# Substitutions in a nanobody against an Asp23/Gls24 family protein

The target is an Asp23/Gls24 family envelope stress response protein from a Chloroflexota bacterium: MNESQTIEVQTEFDVFMARMQVRKLARAVGFDITNQARIALATSSLARALRLGETYHGYVNIDCLGDGSRSGMRVACKAIQVNDFEVGARTFTDVKWLVDELTIEELPTNDLQVTVVKRIA

The starting binder is a nanobody (VHH): QVQLVESGGGLVQAGGSLRLSCAASGLTFSEYNIGWFRQAPGKEREFVAAIKRNGRTRYADSVKGRFTISRDNSKNTQYLQMNSLKPEDTAVYYCAAKRYRRTVVGEIEEYWGQGTQVTVSS

Modelled complex:
Amino acid sequence: MNESQTIEVQTEFDVFMARMQVRKLARAVGFDITNQARIALATSSLARALRLGETYHGYVNIDCLGDGSRSGMRVACKAIQVNDFEVGARTFTDVKWLVDELTIEELPTNDLQVTVVKRIA
Amino acid sequence: QVQLVESGGGLVQAGGSLRLSCAASGLTFSEYNIGWFRQAPGKEREFVAAIKRNGRTRYADSVKGRFTISRDNSKNTQYLQMNSLKPEDTAVYYCAAKRYRRTVVGEIEEYWGQGTQVTVSS
């Protein structure tokens, strides 16, 4: 991976654009059609679970992972100033079946970040 | 085994005060974000107050300025101080604790108490 992209999410349209960009980059790094759809669905599902573009503003950060021993993608969805009790646990559980890794991090600034990783091969 | 137990509810006249307590066993409150919710008959459960691990607080607009959430980590107990109570505050009050686990599995822990009744008469 030689680049990353950051998409600011203020509206539900921004979530749609982030999903589309994830799918585009997933194709470019070599994911098959099924896994392109999976990482794209995971992205929009995370954004909705965090209520990005609805209640909260935030960012989707997309990294294409290197071509060496672990090619793939990392997508991090960050919601700013989240009320923790508005975020549903079952939504994150469902997403983990689409990806290889899912981590959840509460940042000191009351932001909540959920990161997924999917690898090729 | 995690258990949250609320206490301190009861009947109070409008304008009065109550202090709810929530004692925890099986978890350490300082590791969790803590909250209070309430549910009036025939209505959905609604957010009342929260205090994060870092000490930041949030309140529903309807209780802001009247209610104060706090915790005493040495007693593993959280509190909701309710002042200037109104009949609209009548509900069952629930405490909750929530934590995001930093693992590659990405788990969320969420626990709820059984509730304590608060009734505010005019």
């Amino acid at each position: 991976m030689n680049e990353s992209q950051t998409i600011e999410v203020q509206t539900e349209f921004d979530v749609f654009m982030a999903r589309m960009q994830v799918r585009k980059l997933a194709r470019a790094v070599g994911f098959d059609i099924t896994n392109q759809a999976r990482i794209a669905l995971a992205t929009s599902s995370l954004a909705r679970a965090l209520r990005l573009g609805e209640t909260y503003h935030g960012y989707v950060n997309i990294d294409c992972l290197g071509d060496g021993s672990r090619s793939g993608m990392r997508v991090a969805c960050k919601a700013i100033q989240v009320n923790d009790f508005e975020v549903g646990a079952r939504t994150f559980t469902d997403v983990k079946w689409l990806v290889d890794e899912l981590t959840i991090e509460e940042l000191p600034t009351n932001d909540l970040q959920v990161t997924v990783v999917k690898r090729i091969a | 085994q995690v258990q949250l137990v609320e206490s301190g509810g009861g009947l109070v006249q409008a304008g009065g005060s109550l202090r709810l307590s929530c004692a925890a066993s099986g978890l350490t409150f300082s590791e969790y974000n803590i909250g209070w919710f309430r549910q009036a008959p025939g209505k959905e459960r609604e957010f009342v107050a929260a205090i994060k691990r870092n000490g930041r607080t949030r309140y529903a607009d309807s209780v802001k300025g009247r209610f104060t959430i706090s915790r005493d980590n040495s007693k593993n107990t959280q509190y909701l101080q309710m002042n200037s109570l109104k009949p609209e505050d009548t509900a069952v009050y629930y405490c909750a604790a929530k934590r995001y686990r930093r693992t590659v599995v990405g788990e969320i822990e969420e626990y709820w108490g059984q509730g304590t009744q608060v009734t505010v008469s005019s």

All structures and binding effects here are model predictions, and experiments might show otherwise. Numbering is sequential along each chain and follows no antibody scheme.

The site combines a helical stretch carrying target D84 and F85, a strand running through target L102, I104 and E106, and nearby loops. The binder's CDR1 and CDR2 meet the acidic side chains, while CDR3 pairs with the strand's backbone and covers hydrophobic surface. Each round starts from the incumbent, the best design so far, and is compared with it.

## Round 1: I to V at position 34, K to Y at 98, R to P at 102, I to G at 108

The predicted effect is strongly negative. In the incumbent, binder K98 hydrogen-bonds to the backbone of target D84 and V87, and binder I108 rests against target A89, F92 and I104. Losing that amine and that hydrophobic side chain plausibly hurts, but the variant has no reliable placement, and no substitution can be blamed alone.

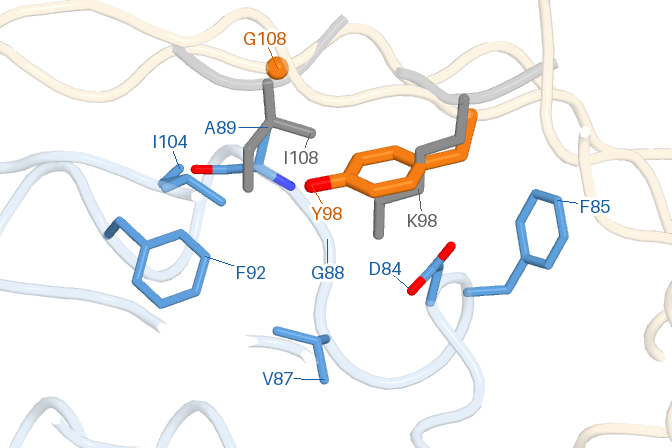
Binder K to Y at position 98 and I to G at 108 (old side chains gray, new orange), near target D84, F85, A89 and I104 (blue). Throughout, dashed lines are the polar contacts of just the one model drawn; the text counts only contacts that most of the models share.

## Round 2: A to F at position 96, A to I at 97, Y to L at 100, I to W at 108

This variant is far inferior by the score, and its docking is uncertain. Binder A96 sits against target F85, which binder A97 only grazes. Larger side chains here and at position 108 may crowd the interface, while leucine cannot make the hydrogen bonds from binder Y100 to target D84.

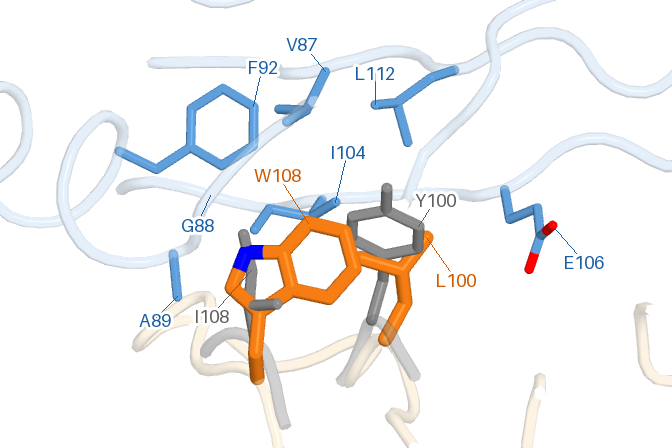
Binder Y to L at position 100 and I to W at 108, near target V87, F92 and I104.

## Round 3: T to L at position 103

The predicted effect is negative. Binder T103, in CDR3, only brushes target L102 and T103, and the leucine variant cannot be placed with confidence. Such light contacts do not explain the loss.

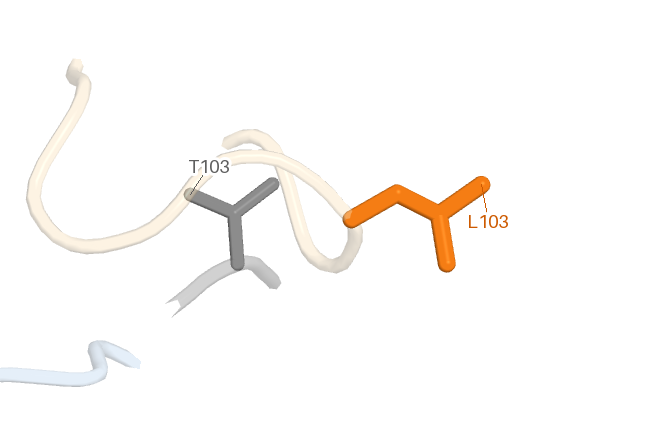
Binder T to L at position 103, with no target residue near enough to draw.

## Round 4: N to F at position 33

Phenylalanine is inferior by the score. Binder N33, in CDR1, hydrogen-bonds to target D84 and E106. No dependable complex emerges for the variant, but a bulky ring with no hydrogen-bond donor probably suits these carboxylates poorly.

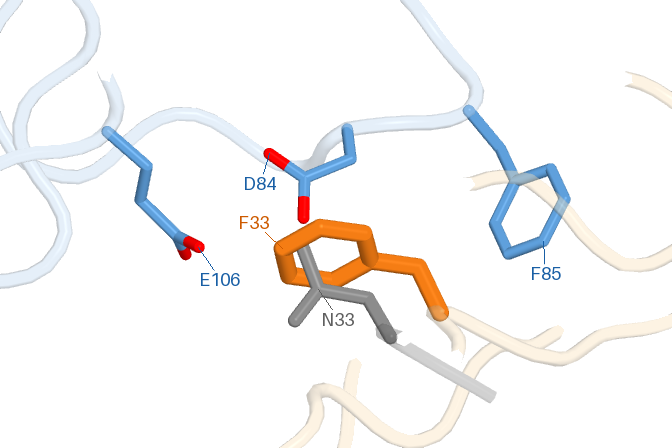
Binder N to F at position 33, beside target D84, F85 and E106.

## Round 5: N to D at position 33, K to L at 98, Y to F at 100, V to F at 105

The set has a large negative predicted effect and leaves the binding geometry unresolved. Binder D33 puts a negative charge where asparagine meets target D84 and E106, and binder L98 removes a positive charge nearby. A poorer electrostatic match is a reasonable inference, although no change is isolated.

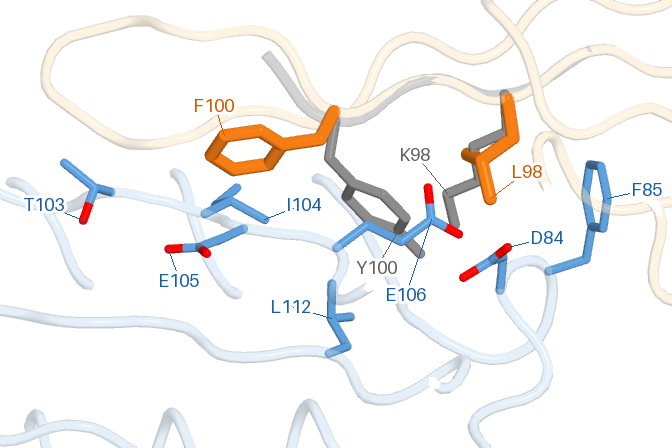
Binder Y to F at position 100 and K to L at 98, laid onto the earlier design's pose near target D84, F85 and I104.

## Round 6: R to H at position 56, R to Q at 58, Y to V at 100

By the score, the variant is inferior. In the incumbent's CDR2, R56 contacts target Q81 and N110, and binder R58 lies against target N83. Valine may be too short to replace binder Y100 across target I104, E106 and L112, but without a trustworthy pose the CDR2 changes remain suspects too.

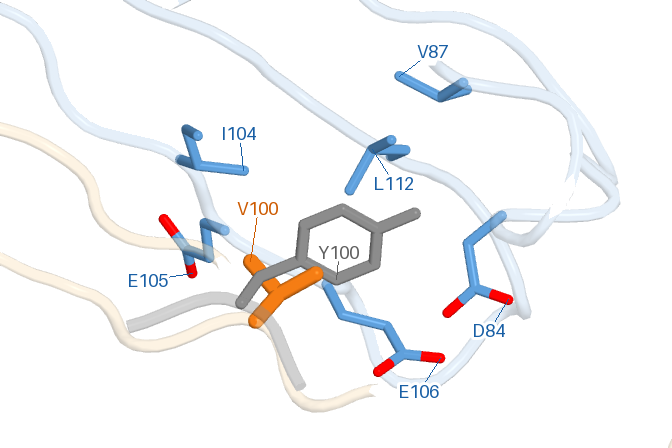
Binder Y to V at position 100, near target D84, I104, E106 and L112.

## Round 7: I to P at position 34, R to Q at 56, Y to F at 100, R to S at 102

The predicted effect is neutral, so the incumbent stays. Binder F100 loses the hydrogen bonds to target D84 but keeps the ring's packing and reaches target V87. Binder Q56 hydrogen-bonds to target N110 instead of Q81, and binder S102 exchanges a salt bridge with target E105 for a bond to the backbone of target I104. Binder position 34 still just grazes target F85. The ring at 100 seems more important than its hydroxyl, though gains and losses may cancel.

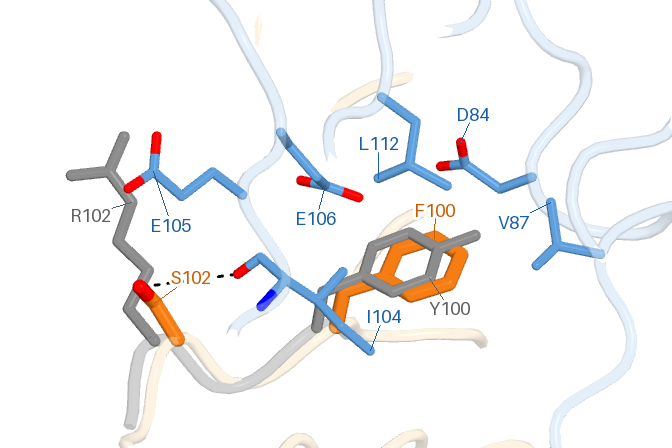
Binder Y to F at position 100 and R to S at 102, near target D84, V87, I104 and E105.

## Round 8: N to Q at position 33, G to D at 35, Y to L at 100, R to G at 102

This combination is far inferior by the score, with no credible docked arrangement. It removes the binder's ring at 100 and its salt bridge to target E105, lengthens the amide facing target D84, and adds an acid near target F85. Any of these could contribute.

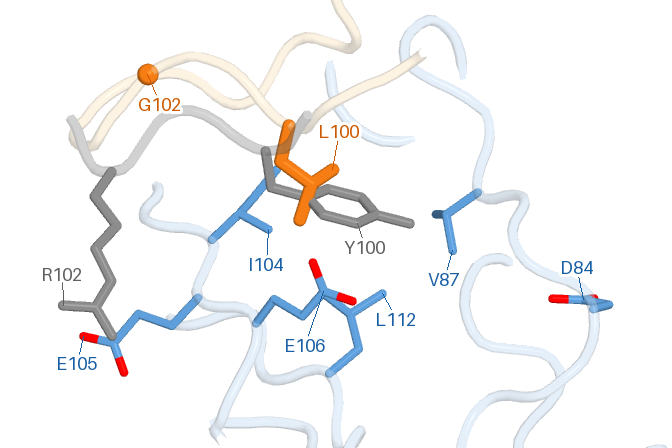
Binder Y to L at position 100 and R to G at 102, near target D84, I104 and E105.

## Round 9: R to Y at position 56

Tyrosine is superior by the score and enters the incumbent. Binder Y56 lies against target N110, as arginine does, although the hydrogen bond to target Q81 is absent from this model. The gain belongs to this substitution, but no new contact explains it. A rigid ring may fit the loop better than a flexible, charged chain.

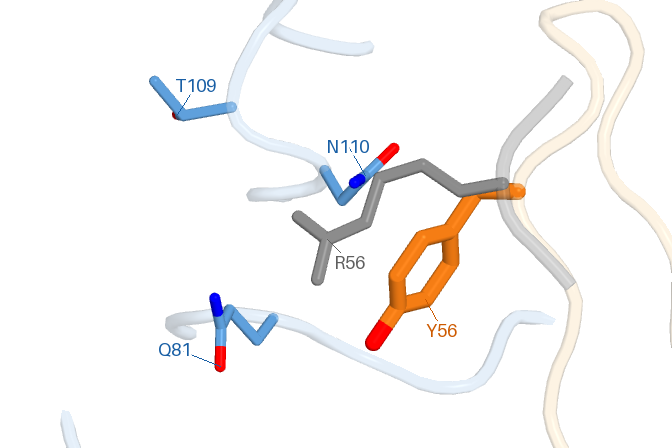
Binder R to Y at position 56, beside target Q81, T109 and N110.

## Round 10: F to L at position 29, I to V at 34, V to T at 104, V to K at 105

The predicted effect is positive, and all four substitutions carry forward. Binder K105 trades valine's packing against target K96 for a main-chain hydrogen bond with target L102, while binder G106 loses its bond to target K96. Binder T104 preserves the contact with target E101 and the backbone pairing with target L102. In CDR1, position 29 still has no persistent contact and 34 only skims target F85. Better strand pairing may account for the gain, but the credit stays with the set.

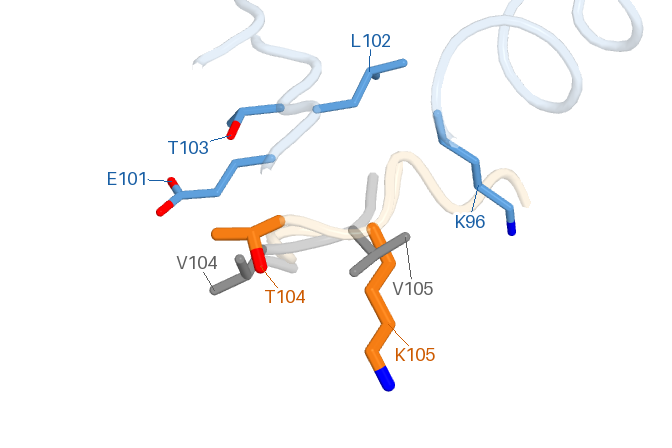
Binder V to T at position 104 and V to K at 105, near target K96, E101 and L102.

## Round 11: R to K at position 53

The score is essentially level, and the incumbent keeps arginine. Either side chain at this CDR2 position forms a salt bridge with target E106. Binder K52 loses its own bridge to that glutamate in the variant, with no evident net cost.

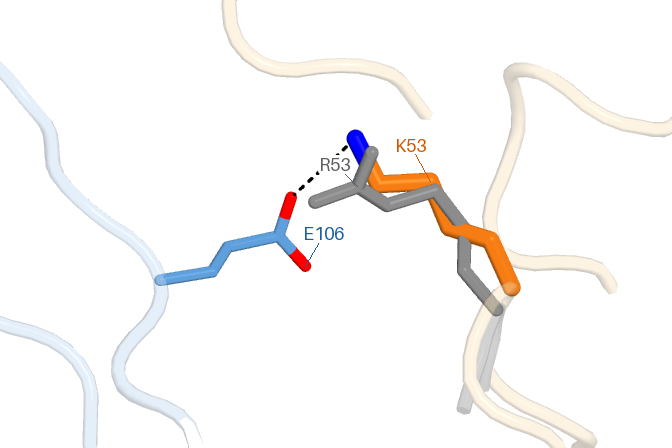
Binder R to K at position 53, beside target E106.

## Round 12: Y to L at position 56, R to K at 58, Y to R at 100, G to L at 106

The predicted effect is strongly negative, and no convincing pose results. In the current incumbent, Y56 hydrogen-bonds to target Q81, and binder R58 to the backbone of target Q81 and V82. Besides altering both, the variant puts a charge where binder Y100 covers target I104 and L112. It also adds bulk where binder G106 pairs with target L102, which may obstruct the backbones' approach.

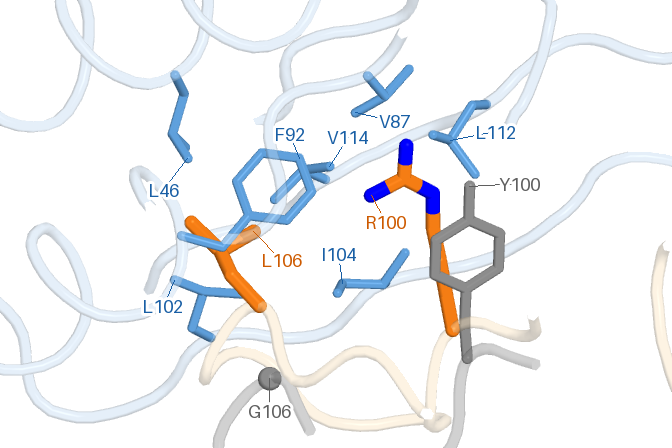
Binder Y to R at position 100 and G to L at 106, laid onto the earlier design's pose near target F92, L102, I104 and L112.

## Round 13: Y to F at position 56, Y to R at 100, G to I at 106

The variant is far inferior by the score and again lacks a reliable placement. Keeping binder R58 and a ring at 56 does not rescue it. Suspicion therefore falls on arginine against the target's hydrophobic I104 and L112, on bulk beside target L102, or on both.

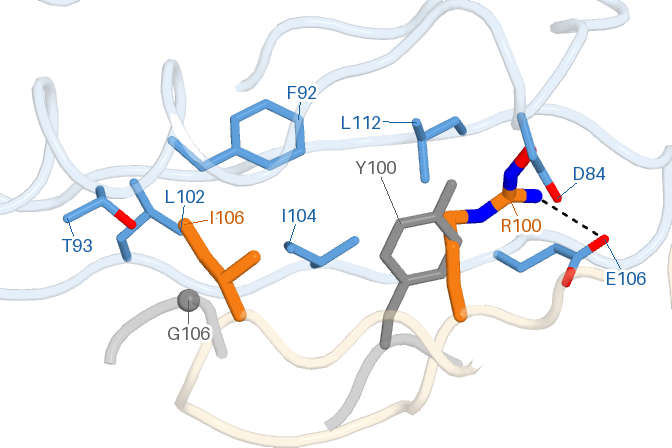
Binder Y to R at position 100 and G to I at 106, near target D84, F92, L102 and I104.

## Round 14: Y to D at position 56, Y to F at 100, K to R at 105

A large negative effect is predicted. Binder D56 loses the bond to target Q81 and hardly reaches target N110. Binder F100 keeps its packing without the bond to target D84, and binder R105 stays paired with target L102 while adding a backbone bond to target K96. Since F100 is tolerated in round 7, the short, acidic D56 is the likeliest cause, though it is not tested alone.

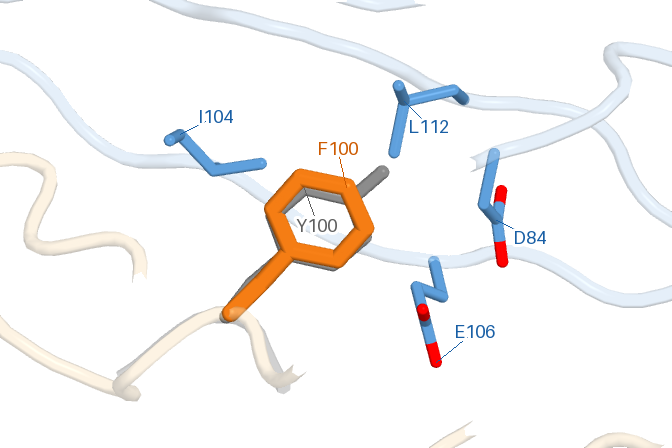
Binder Y to F at position 100, among target D84, I104, E106 and L112.

## Round 15: K to H at position 105

Histidine is comparable by the score, so lysine stays. Both make the main-chain hydrogen bond with target L102, consistent with a contact that depends little on the side chain.

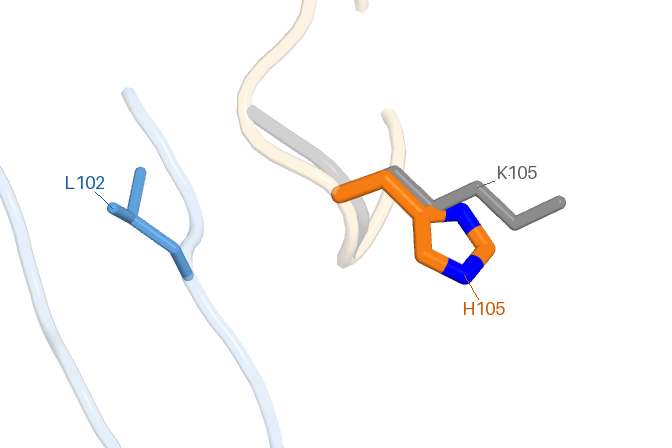
Binder K to H at position 105, beside target L102.

## Round 16: Y to F at position 100, R to P at 102, E to D at 110

This variant is superior by the score and becomes the incumbent. Binder F100 gives up the hydrogen bond to target D84 and adds packing against target V87. Binder D110 bonds to the backbone of target A89, whereas glutamate has no lasting contact. Binder R102 has no stable partner by now, so proline displaces none.

Elsewhere, binder N33 and F47 gain contact with target F85, and F47 also with target E86. Binder N33 and K98 lose their hydrogen bonds to target D84, and binder K52 its contact with target N110. The added packing and new backbone bond may outweigh these losses, but no single substitution can take the credit.

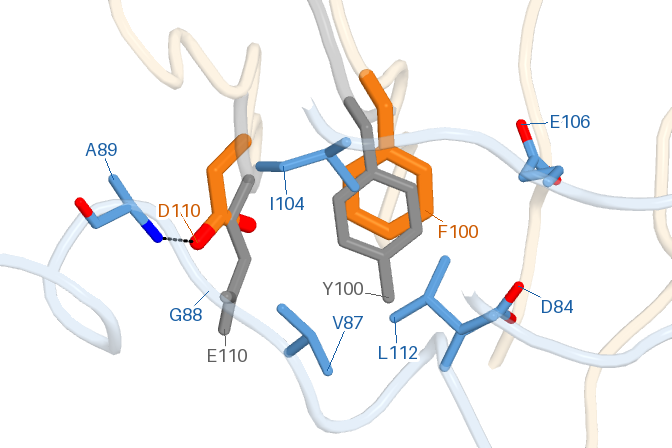
Binder Y to F at position 100 and E to D at 110, near target D84, V87, A89 and I104.

## The resulting design

The round 16 variant is the best overall and is far superior to the start by the score. It carries the substitutions from rounds 9, 10 and 16.

Its sequence is: QVQLVESGGGLVQAGGSLRLSCAASGLTLSEYNVGWFRQAPGKEREFVAAIKRNGYTRYADSVKGRFTISRDNSKNTQYLQMNSLKPEDTAVYYCAAKRFRPTTKGEIEDYWGQGTQVTVSS

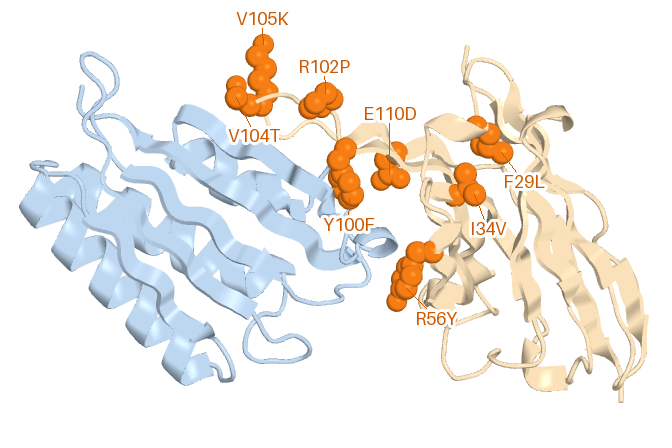
The whole final complex, with the target pale blue, the binder pale orange and side chains that differ from the start as orange spheres.

## What this target wants from a binder

The predictions favor aromatic rings at two binder positions. Tyrosine at 56, the only gain traced to a single substitution, meets target Q81 and N110. Phenylalanine or tyrosine at 100 covers target I104 and L112. Further packing comes from binder F37, F47, A50 and A96 around target F85, and from binder I108 against target A89 and I104.

The favored designs keep binder N33 and K52 facing the acidic patch of target D84 and E106. They also engage exposed target backbone through binder R58, K98 and, in the best design, D110. Binder positions 104 to 106 pair with the main chain of target L102, with lysine or histidine accepted at 105 and glycine retained at 106.

The predictions disfavor binder phenylalanine at 33 and leucine at 103. With less certainty, because the changes come in groups, they also argue against acids at 33, 35 or 56, nonaromatic residues at 100, bulk at 96 or 106, and replacing binder K98 or I108.